Engineer: The target is a protein adenylyltransferase from an unclassified Methanoregula.

Target sequence: MNNQPHDLPALFRTPERVTLLSIALTRHACTVQQVAGKTGISKGLASQYLALLEREGLLARRDDRTYRVIPSARTAAIKRILNIDRVMAFFKKPAWALGIGMYGSWAEGTNTEESDLDLWVFVQEPPAGTAVAETERTVSRALSVEVHLLVITREKIDGMKKNDEPFYRLFSRQSITLDGESPEAA

Starting minibinder: SERARIRRENRQWERVYLRRRRAYLRAERAARRRGGRFSRRGAQIARDYFIYERRFSLFLERHRPILDE

Predicted structure:
């Protein structure tokens, strides 16, 4: 058990640390060389930052010089903050939507580099044409991840309680509203 | 404990369920682009999803008191 005082400001002190955090916490394992290569930060700085993450209880260093994510409530919470910021930078509420949000592993902070991004839009009526597909494609390109955009109407969310309870339960637990109205605000 | 075991099992059901649901939604989207017709594989994916959803629903019903706390 890690009983050391946490140093939350140190984790987020610079933009480079925020980028490193996002990479290191979404991979199953990483090395100083991999992180330095992906971020453009020197190996010396990358080594310092990974060691800090180990001291903070977020990573465990192995004998083969890899760092592996330690699953915990704190790790998940940090990932959720990073995920919200990344998604909100590129996913804006369209004029035809009442609200937008996310669910799934990105919303829980359990995502890995292989995880798809589950997003939703709450609408009065589904938009005409290709608007949903275009929104999905735009966010997917911006984040370099496969995006699944769920279109939710009042009828659909009300029907889920009765006709798709397994999804409704997990959605209710996981969903984060990013902007506008939540479909569950009734 | 039995409560912890049931909650862990529920998380396993959820993980598989979400994966199958994603596959189903992809197959449905592809069918929509083709005039609403599922391919042979898309139809199998849909069938597998609805069977799994039914089984998960029964698990939820059996353990609702624990899972609703």
């Amino acid at each position: 058990m890690n009983n050391q005082p946490h140093d939350l400001p140190a984790l987020f002190r610079t933009p480079e640390r925020v980028t490193l955090l996002s990479i290191a916490l979404t991979r199953h394992a990483c090395t100083v060389q991999q992180v330095a290569g992906k971020t453009g930060i020197s190996k010396g700085l990358a080594s310092q930052y990974l060691a800090l993450l180990e001291r903070e209880g977020l990573l465990a260093r192995r004998d083969d010089r890899t760092y592996r994510v330690i699953p915990s409530a704190r790790t998940a919470a940090i990932k959720r903050i990073l995920n919200i910021d990344r998604v909100m930078a590129f996913f804006k509420k369209p004029a035809w939507a009442l609200g937008i949000g996310m669910y799934g592993s990105w919303a829980e902070g359990t995502n890995t580099e292989e995880s798809d991004l589950d997003l939703w839009v709450f609408v009065q009526e589904p938009p005409a044409g290709t608007a949903v597909a275009e929104t999905e494609r735009t966010v997917s390109r911006a984040l370099s991840v496969e995006v699944h955009l769920l279109v939710i109407t009042r009828e659909k969310i009300d029907g889920m309680k009765k006709n798709d309870e397994p999804f409704y339960r997990l959605f209710s637990r996981q969903s984060i509203t990013l902007d506008g109205e939540s479909p569950e605000a009734a | 404990s039995e409560r912890a075991r049931i909650r862990r099992e529920n998380r396993q059901w959820e993980r598989v369920y979400l994966r199958r649901r994603r596959a189903y939604l992809r197959a449905e989207r592809a069918a929509r682009r083709r005039g609403g017709r599922f391919s042979r594989r898309g139809a199998q994916i849909a069938r597998d999803y609805f069977i799994y959803e039914r089984r998960f629903s029964l698990f939820l019903e059996r353990h609702r008191p624990i899972l609703d706390e």

Analyst: All structures and binding effects here are computed predictions, not laboratory measurements.

Engineer: The first trial edits the binder with L18A, R21S, R29M and E53L. L18 touches target F167 and L170, R21 meets target D164 and F167, R29 has no stable partner, and E53 sits near the like-charged D164. What happens?

Analyst: Predicted affinity falls. The binder shifts and finds other contacts, including L53 against target D164 and P166, but A18 loses touch and S21 keeps only F167. Those losses may outweigh the gains, though no single edit can be blamed.

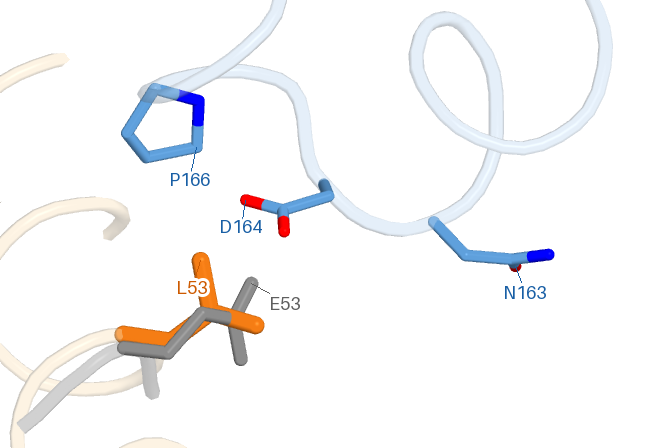
E53L beside target N163, D164 and P166, with the old side chain gray, the new one orange and target residues blue. Only one of the repeated predictions is pictured each time, with dashes for its possible hydrogen bonds; the description keeps to bonds found in a majority of the models.

Engineer: And Y17W? Binder Y17 hydrogen-bonds to target D164 and rests against P166, F167 and L170.

Analyst: It is predicted to bind far more weakly, with no reliable placement on the target. Tryptophan may be too bulky for this hydrophobic patch.

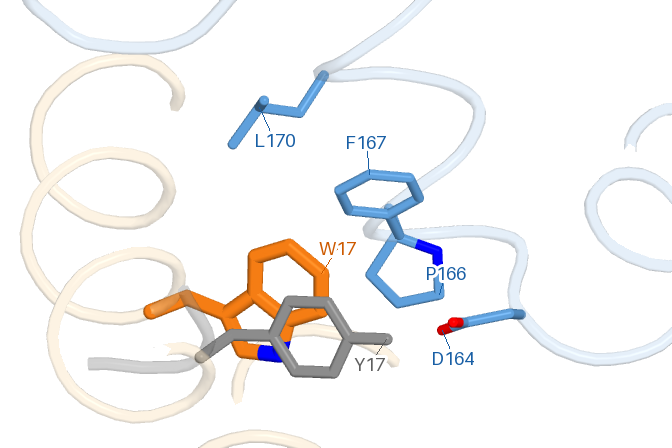
Y17W with target D164, P166, F167 and L170.

Engineer: What about E14N? On the binder's first helix, E14 touches target L170 and forms a salt bridge with R173.

Analyst: Predicted affinity drops sharply, and the docking becomes uncertain. Shorter, neutral asparagine probably cannot replace that charge pair.

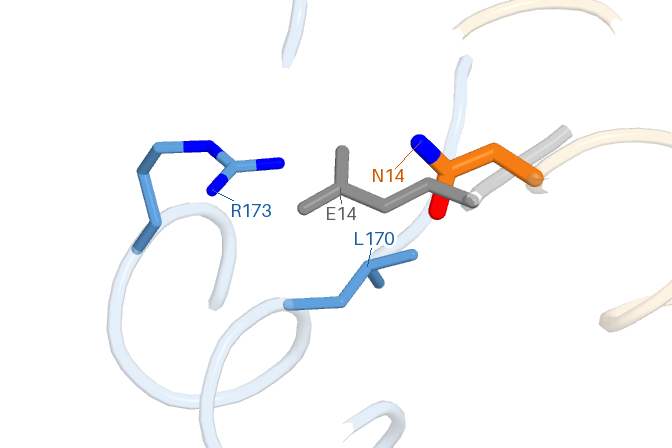
E14N with target L170 and R173.

Engineer: On the binder's second helix, F56 leans on target P166. How does F56R fare?

Analyst: It is a much poorer predicted binder, lacking a clear pose. Aromatic rings stack well on proline, and a flexible, charged side chain is likely a poor substitute.

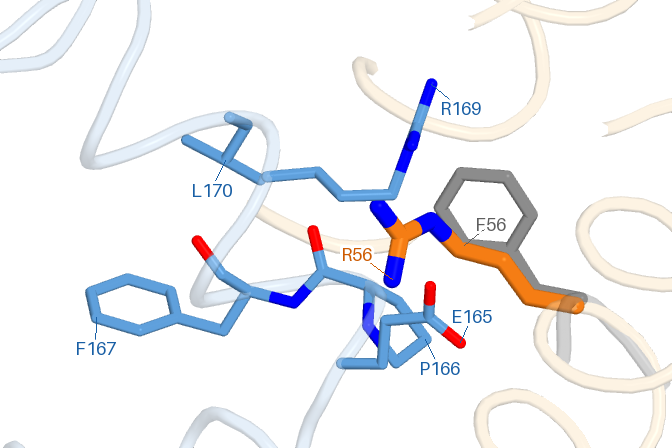
F56R, overlaid on the earlier pose, near target P166, F167 and R169.

Engineer: Y17N replaces the tyrosine that meets target D164, P166, F167 and L170. What follows?

Analyst: It is expected to hurt greatly, and no convincing complex emerges. Asparagine can hydrogen-bond, but presumably cannot cover the patch as a ring does.

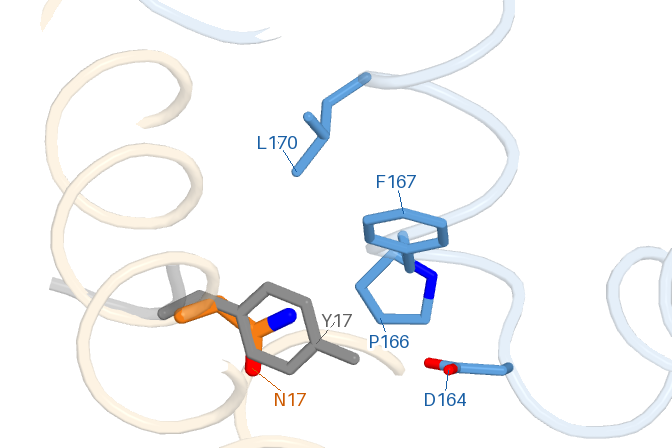
Y17N, overlaid on the earlier pose, with target D164, P166, F167 and L170.

Engineer: And L60E, where the binder's leucine lies against target P166 and R169?

Analyst: Predicted affinity falls steeply, leaving the placement unresolved. Glutamate could in principle pair with R169, but losing nonpolar packing beside the proline probably costs more.

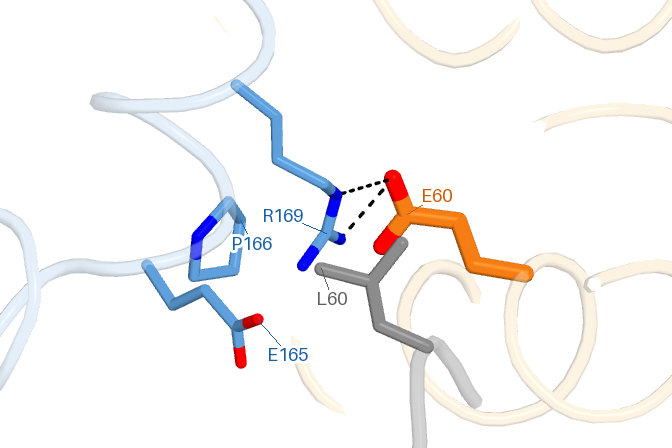
L60E with target E165, P166 and R169.

Engineer: Take N10A, E14D, R22A and S57F together. N10 has no lasting contact, E14 meets target L170 and R173, R22 pairs with target D118 and touches H148, and S57 grazes target P166.

Analyst: That design is predicted to bind much more weakly. It has no dependable pose; disturbing both salt bridges is a plausible cause, but the edits' effects are entangled.

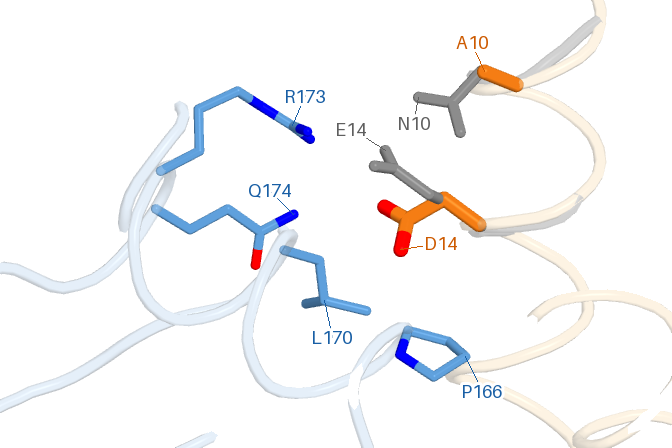
E14D and N10A, overlaid on the earlier pose, near target L170, R173 and Q174.

Engineer: What of E14L, Y17L, L18E and L60E? Between them, the original residues contact target D164, P166, F167, R169, L170 and R173.

Analyst: This is a far poorer predicted binder, with no settled arrangement. L60E is already damaging alone, and further changes around the hydrophobic patch may compound it.

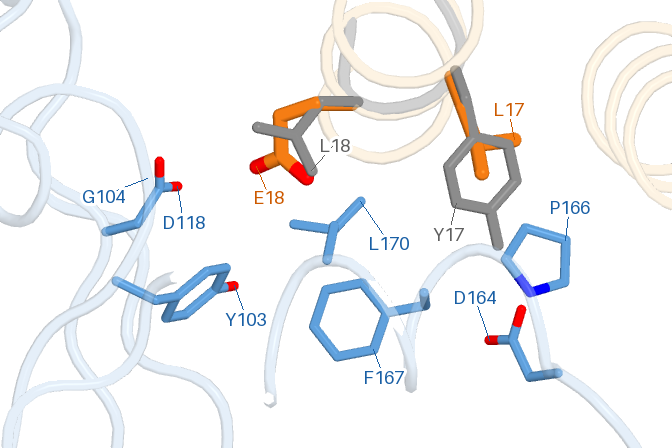
Y17L and L18E, overlaid on the earlier pose, near target P166, F167 and L170.

Engineer: How about E14H, Y17L, L18Y and R22Y? Binder E14, Y17 and L18 all touch target L170, while R22 reaches target D118 and H148.

Analyst: Predicted affinity plunges. With no trustworthy pose, contacts cannot explain why, although the set removes both a packing ring and salt-bridging charges.

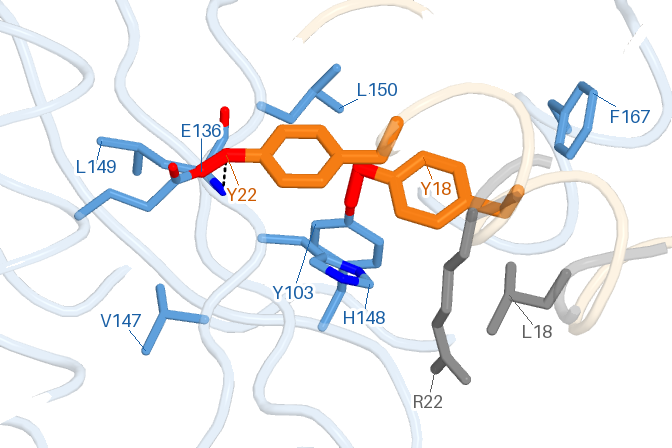
L18Y and R22Y near target Y103, H148, L150 and F167.

Engineer: And E14D alone, retaining the charge that faces target R173 beside L170?

Analyst: It too is expected to hurt badly, and the binder finds no definite position. Aspartate is one carbon shorter, which suggests that charge is insufficient without glutamate's reach.

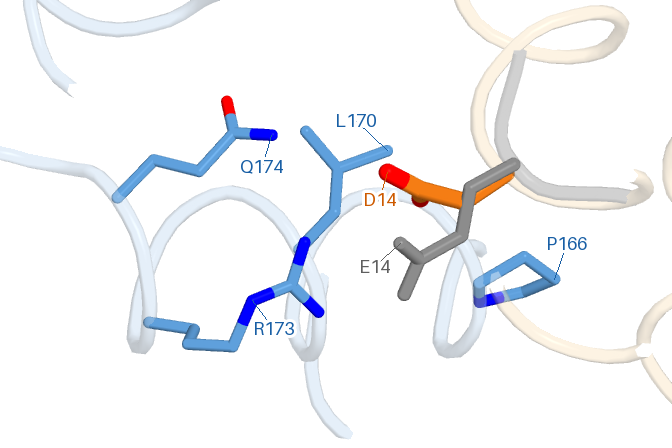
E14D, overlaid on the earlier pose, near target L170 and R173.

Engineer: Binder D68 forms a salt bridge with target R169. What does D68E do?

Analyst: It is predicted to bind more weakly. E68 loses the bridge and sits near target E165, so the extra length apparently trades attraction for repulsion.

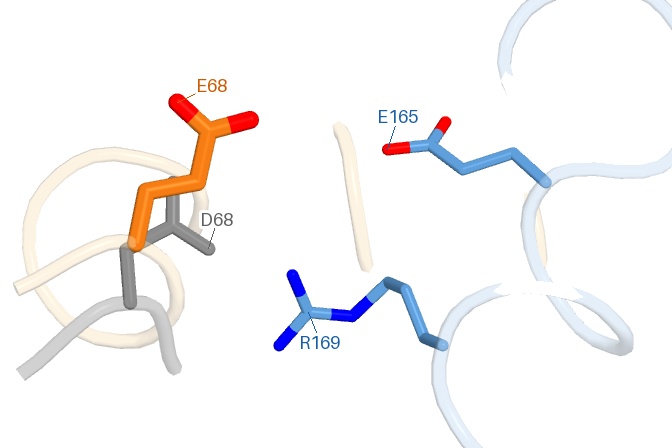
D68E with target E165 and R169.

Engineer: Next come Y17F, R21H, R29Q and L60F. Y17 and R21 both engage target D164 and F167, R29 has no regular partner, and L60 touches target P166 and R169.

Analyst: Predicted affinity falls a long way, with no credible docking. Lost bonds to D164 or crowding at binder position 60 could contribute, but neither is isolated.

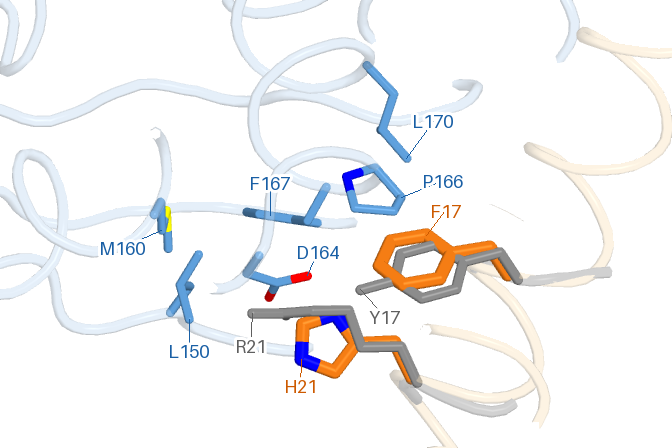
R21H and Y17F, overlaid on the earlier pose, near target D164, P166 and F167.

Engineer: What about E14F, L25R, D48E and E53V? E14 meets target L170 and R173, E53 lies near target D164, and L25 and D48 make no consistent contact.

Analyst: It is a poorer predicted binder, so the starting design remains the current lead. The pose is uncertain, though losing E14 would fit the other results there.

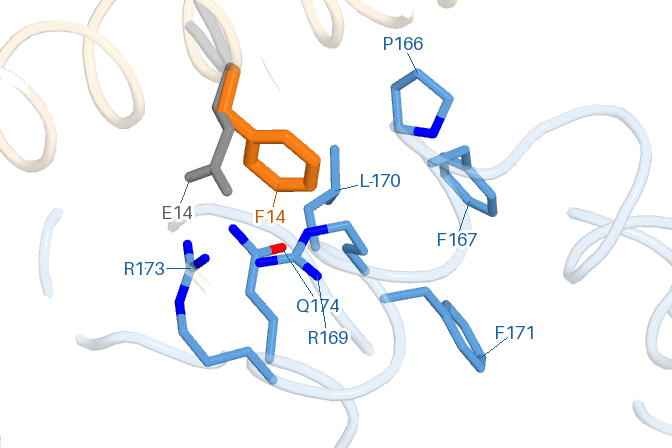
E14F, overlaid on the earlier pose, near target L170 and R173.

Engineer: And R22Q, replacing the arginine that pairs with target D118 and touches H148?

Analyst: It is predicted to bind more tightly and becomes the current lead. Q22 hydrogen-bonds to the backbone of target loop residues E114 and D116, and rests against D116. Binder R21 gains packing and a hydrogen bond with target Y103, and binder L25 meets target H148. These gains seem to outweigh what goes: the bonds from binder Y17 and R21 to target D164, and binder L18's contact with target F167.

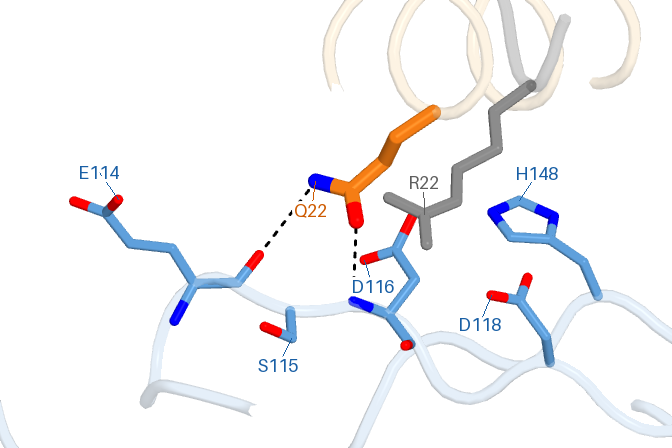
R22Q with target E114, S115, D116, D118 and H148.

Engineer: On that lead, what do R20K, Y49F, E53N and L60I do? R20 and Y49 lack stable partners, E53 sits by target D164 and P166, and L60 now touches target E165, P166 and R169.

Analyst: Predicted affinity rises, and all four edits carry forward. N53 hydrogen-bonds to target D164, I60 keeps leucine's contacts, and K20 and F49 stay unengaged. Turning repulsion into a hydrogen bond is a likely explanation, but the credit belongs to the set.

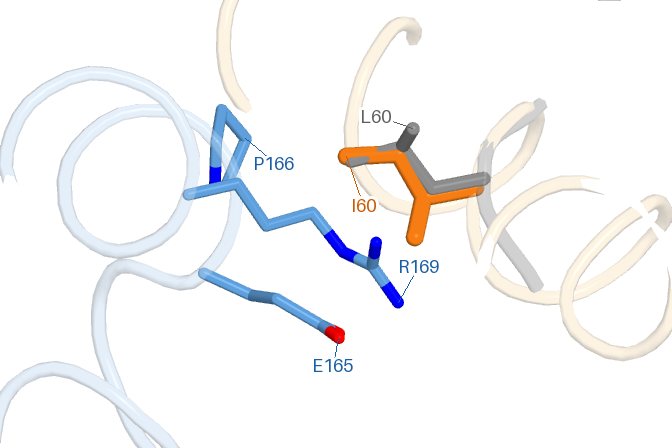
L60I with target E165, P166 and R169.

Engineer: What about adding L18A? In the current lead, L18 touches only target L170.

Analyst: This is a better predicted binder and takes over as the current lead. A18 has no lasting target contact, so contacts do not explain the gain. The edit also appears in the first trial, a reminder that a group's outcome need not apply to each member on another background.

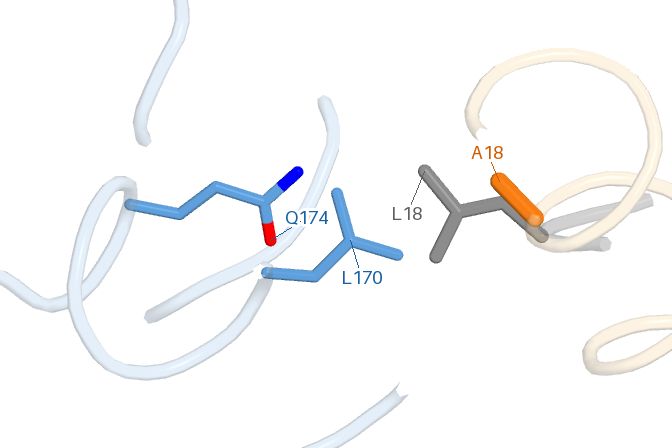
L18A with target L170 and Q174.

Engineer: And I60K, where the binder's isoleucine lies against target E165, P166 and R169?

Analyst: It is predicted to bind far more weakly, without a reliable pose. Since both glutamate and lysine fare badly here, the position probably needs nonpolar packing.

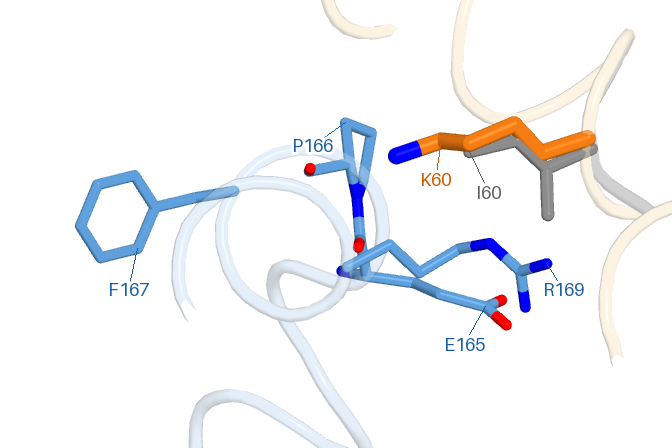
I60K, overlaid on the earlier pose, near target E165, P166 and R169.

Engineer: Which design comes out best overall?

Analyst: The one carrying L18A, R20K, R22Q, Y49F, E53N and L60I. It is a far better predicted binder than the start, with a confidently modelled interface.

Final sequence: SERARIRRENRQWERVYARKRQAYLRAERAARRRGGRFSRRGAQIARDFFIYNRRFSLFIERHRPILDE

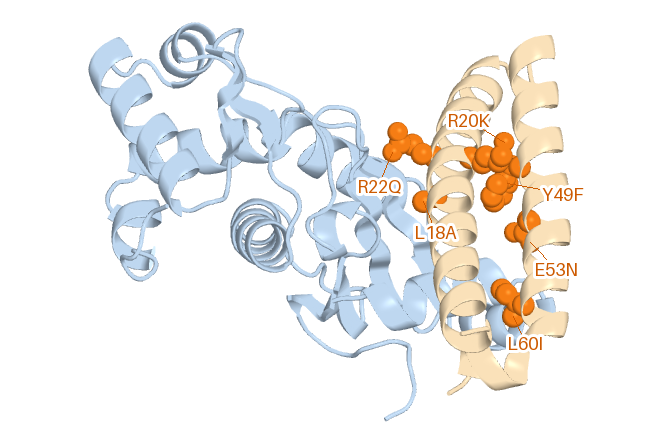
The final complex, with the target pale blue, the binder pale orange and side chains that differ from the start as orange spheres.

Engineer: What does this target want from a binder?

Analyst: The predictions favor covering target P166, F167 and L170 with binder tyrosine at 17, phenylalanine at 56 and isoleucine or leucine at 60. Around that patch, they favor acids of specific length: binder E14 for target R173, and binder D68 for target R169.

Neutral amides appear to suit binder position 22, facing the target's E114 and D116 backbone, and position 53, facing target D164, while alanine suffices at 18. In the final model, binder R21 meets target Y103 and F167, and binder R26, R29 and R64 form salt bridges among target D116, E136, E146 and E165, though no trial isolates these arginines.

The predictions disfavor charge at binder position 60, arginine at 56, tryptophan or asparagine at 17, shortening E14 and lengthening D68.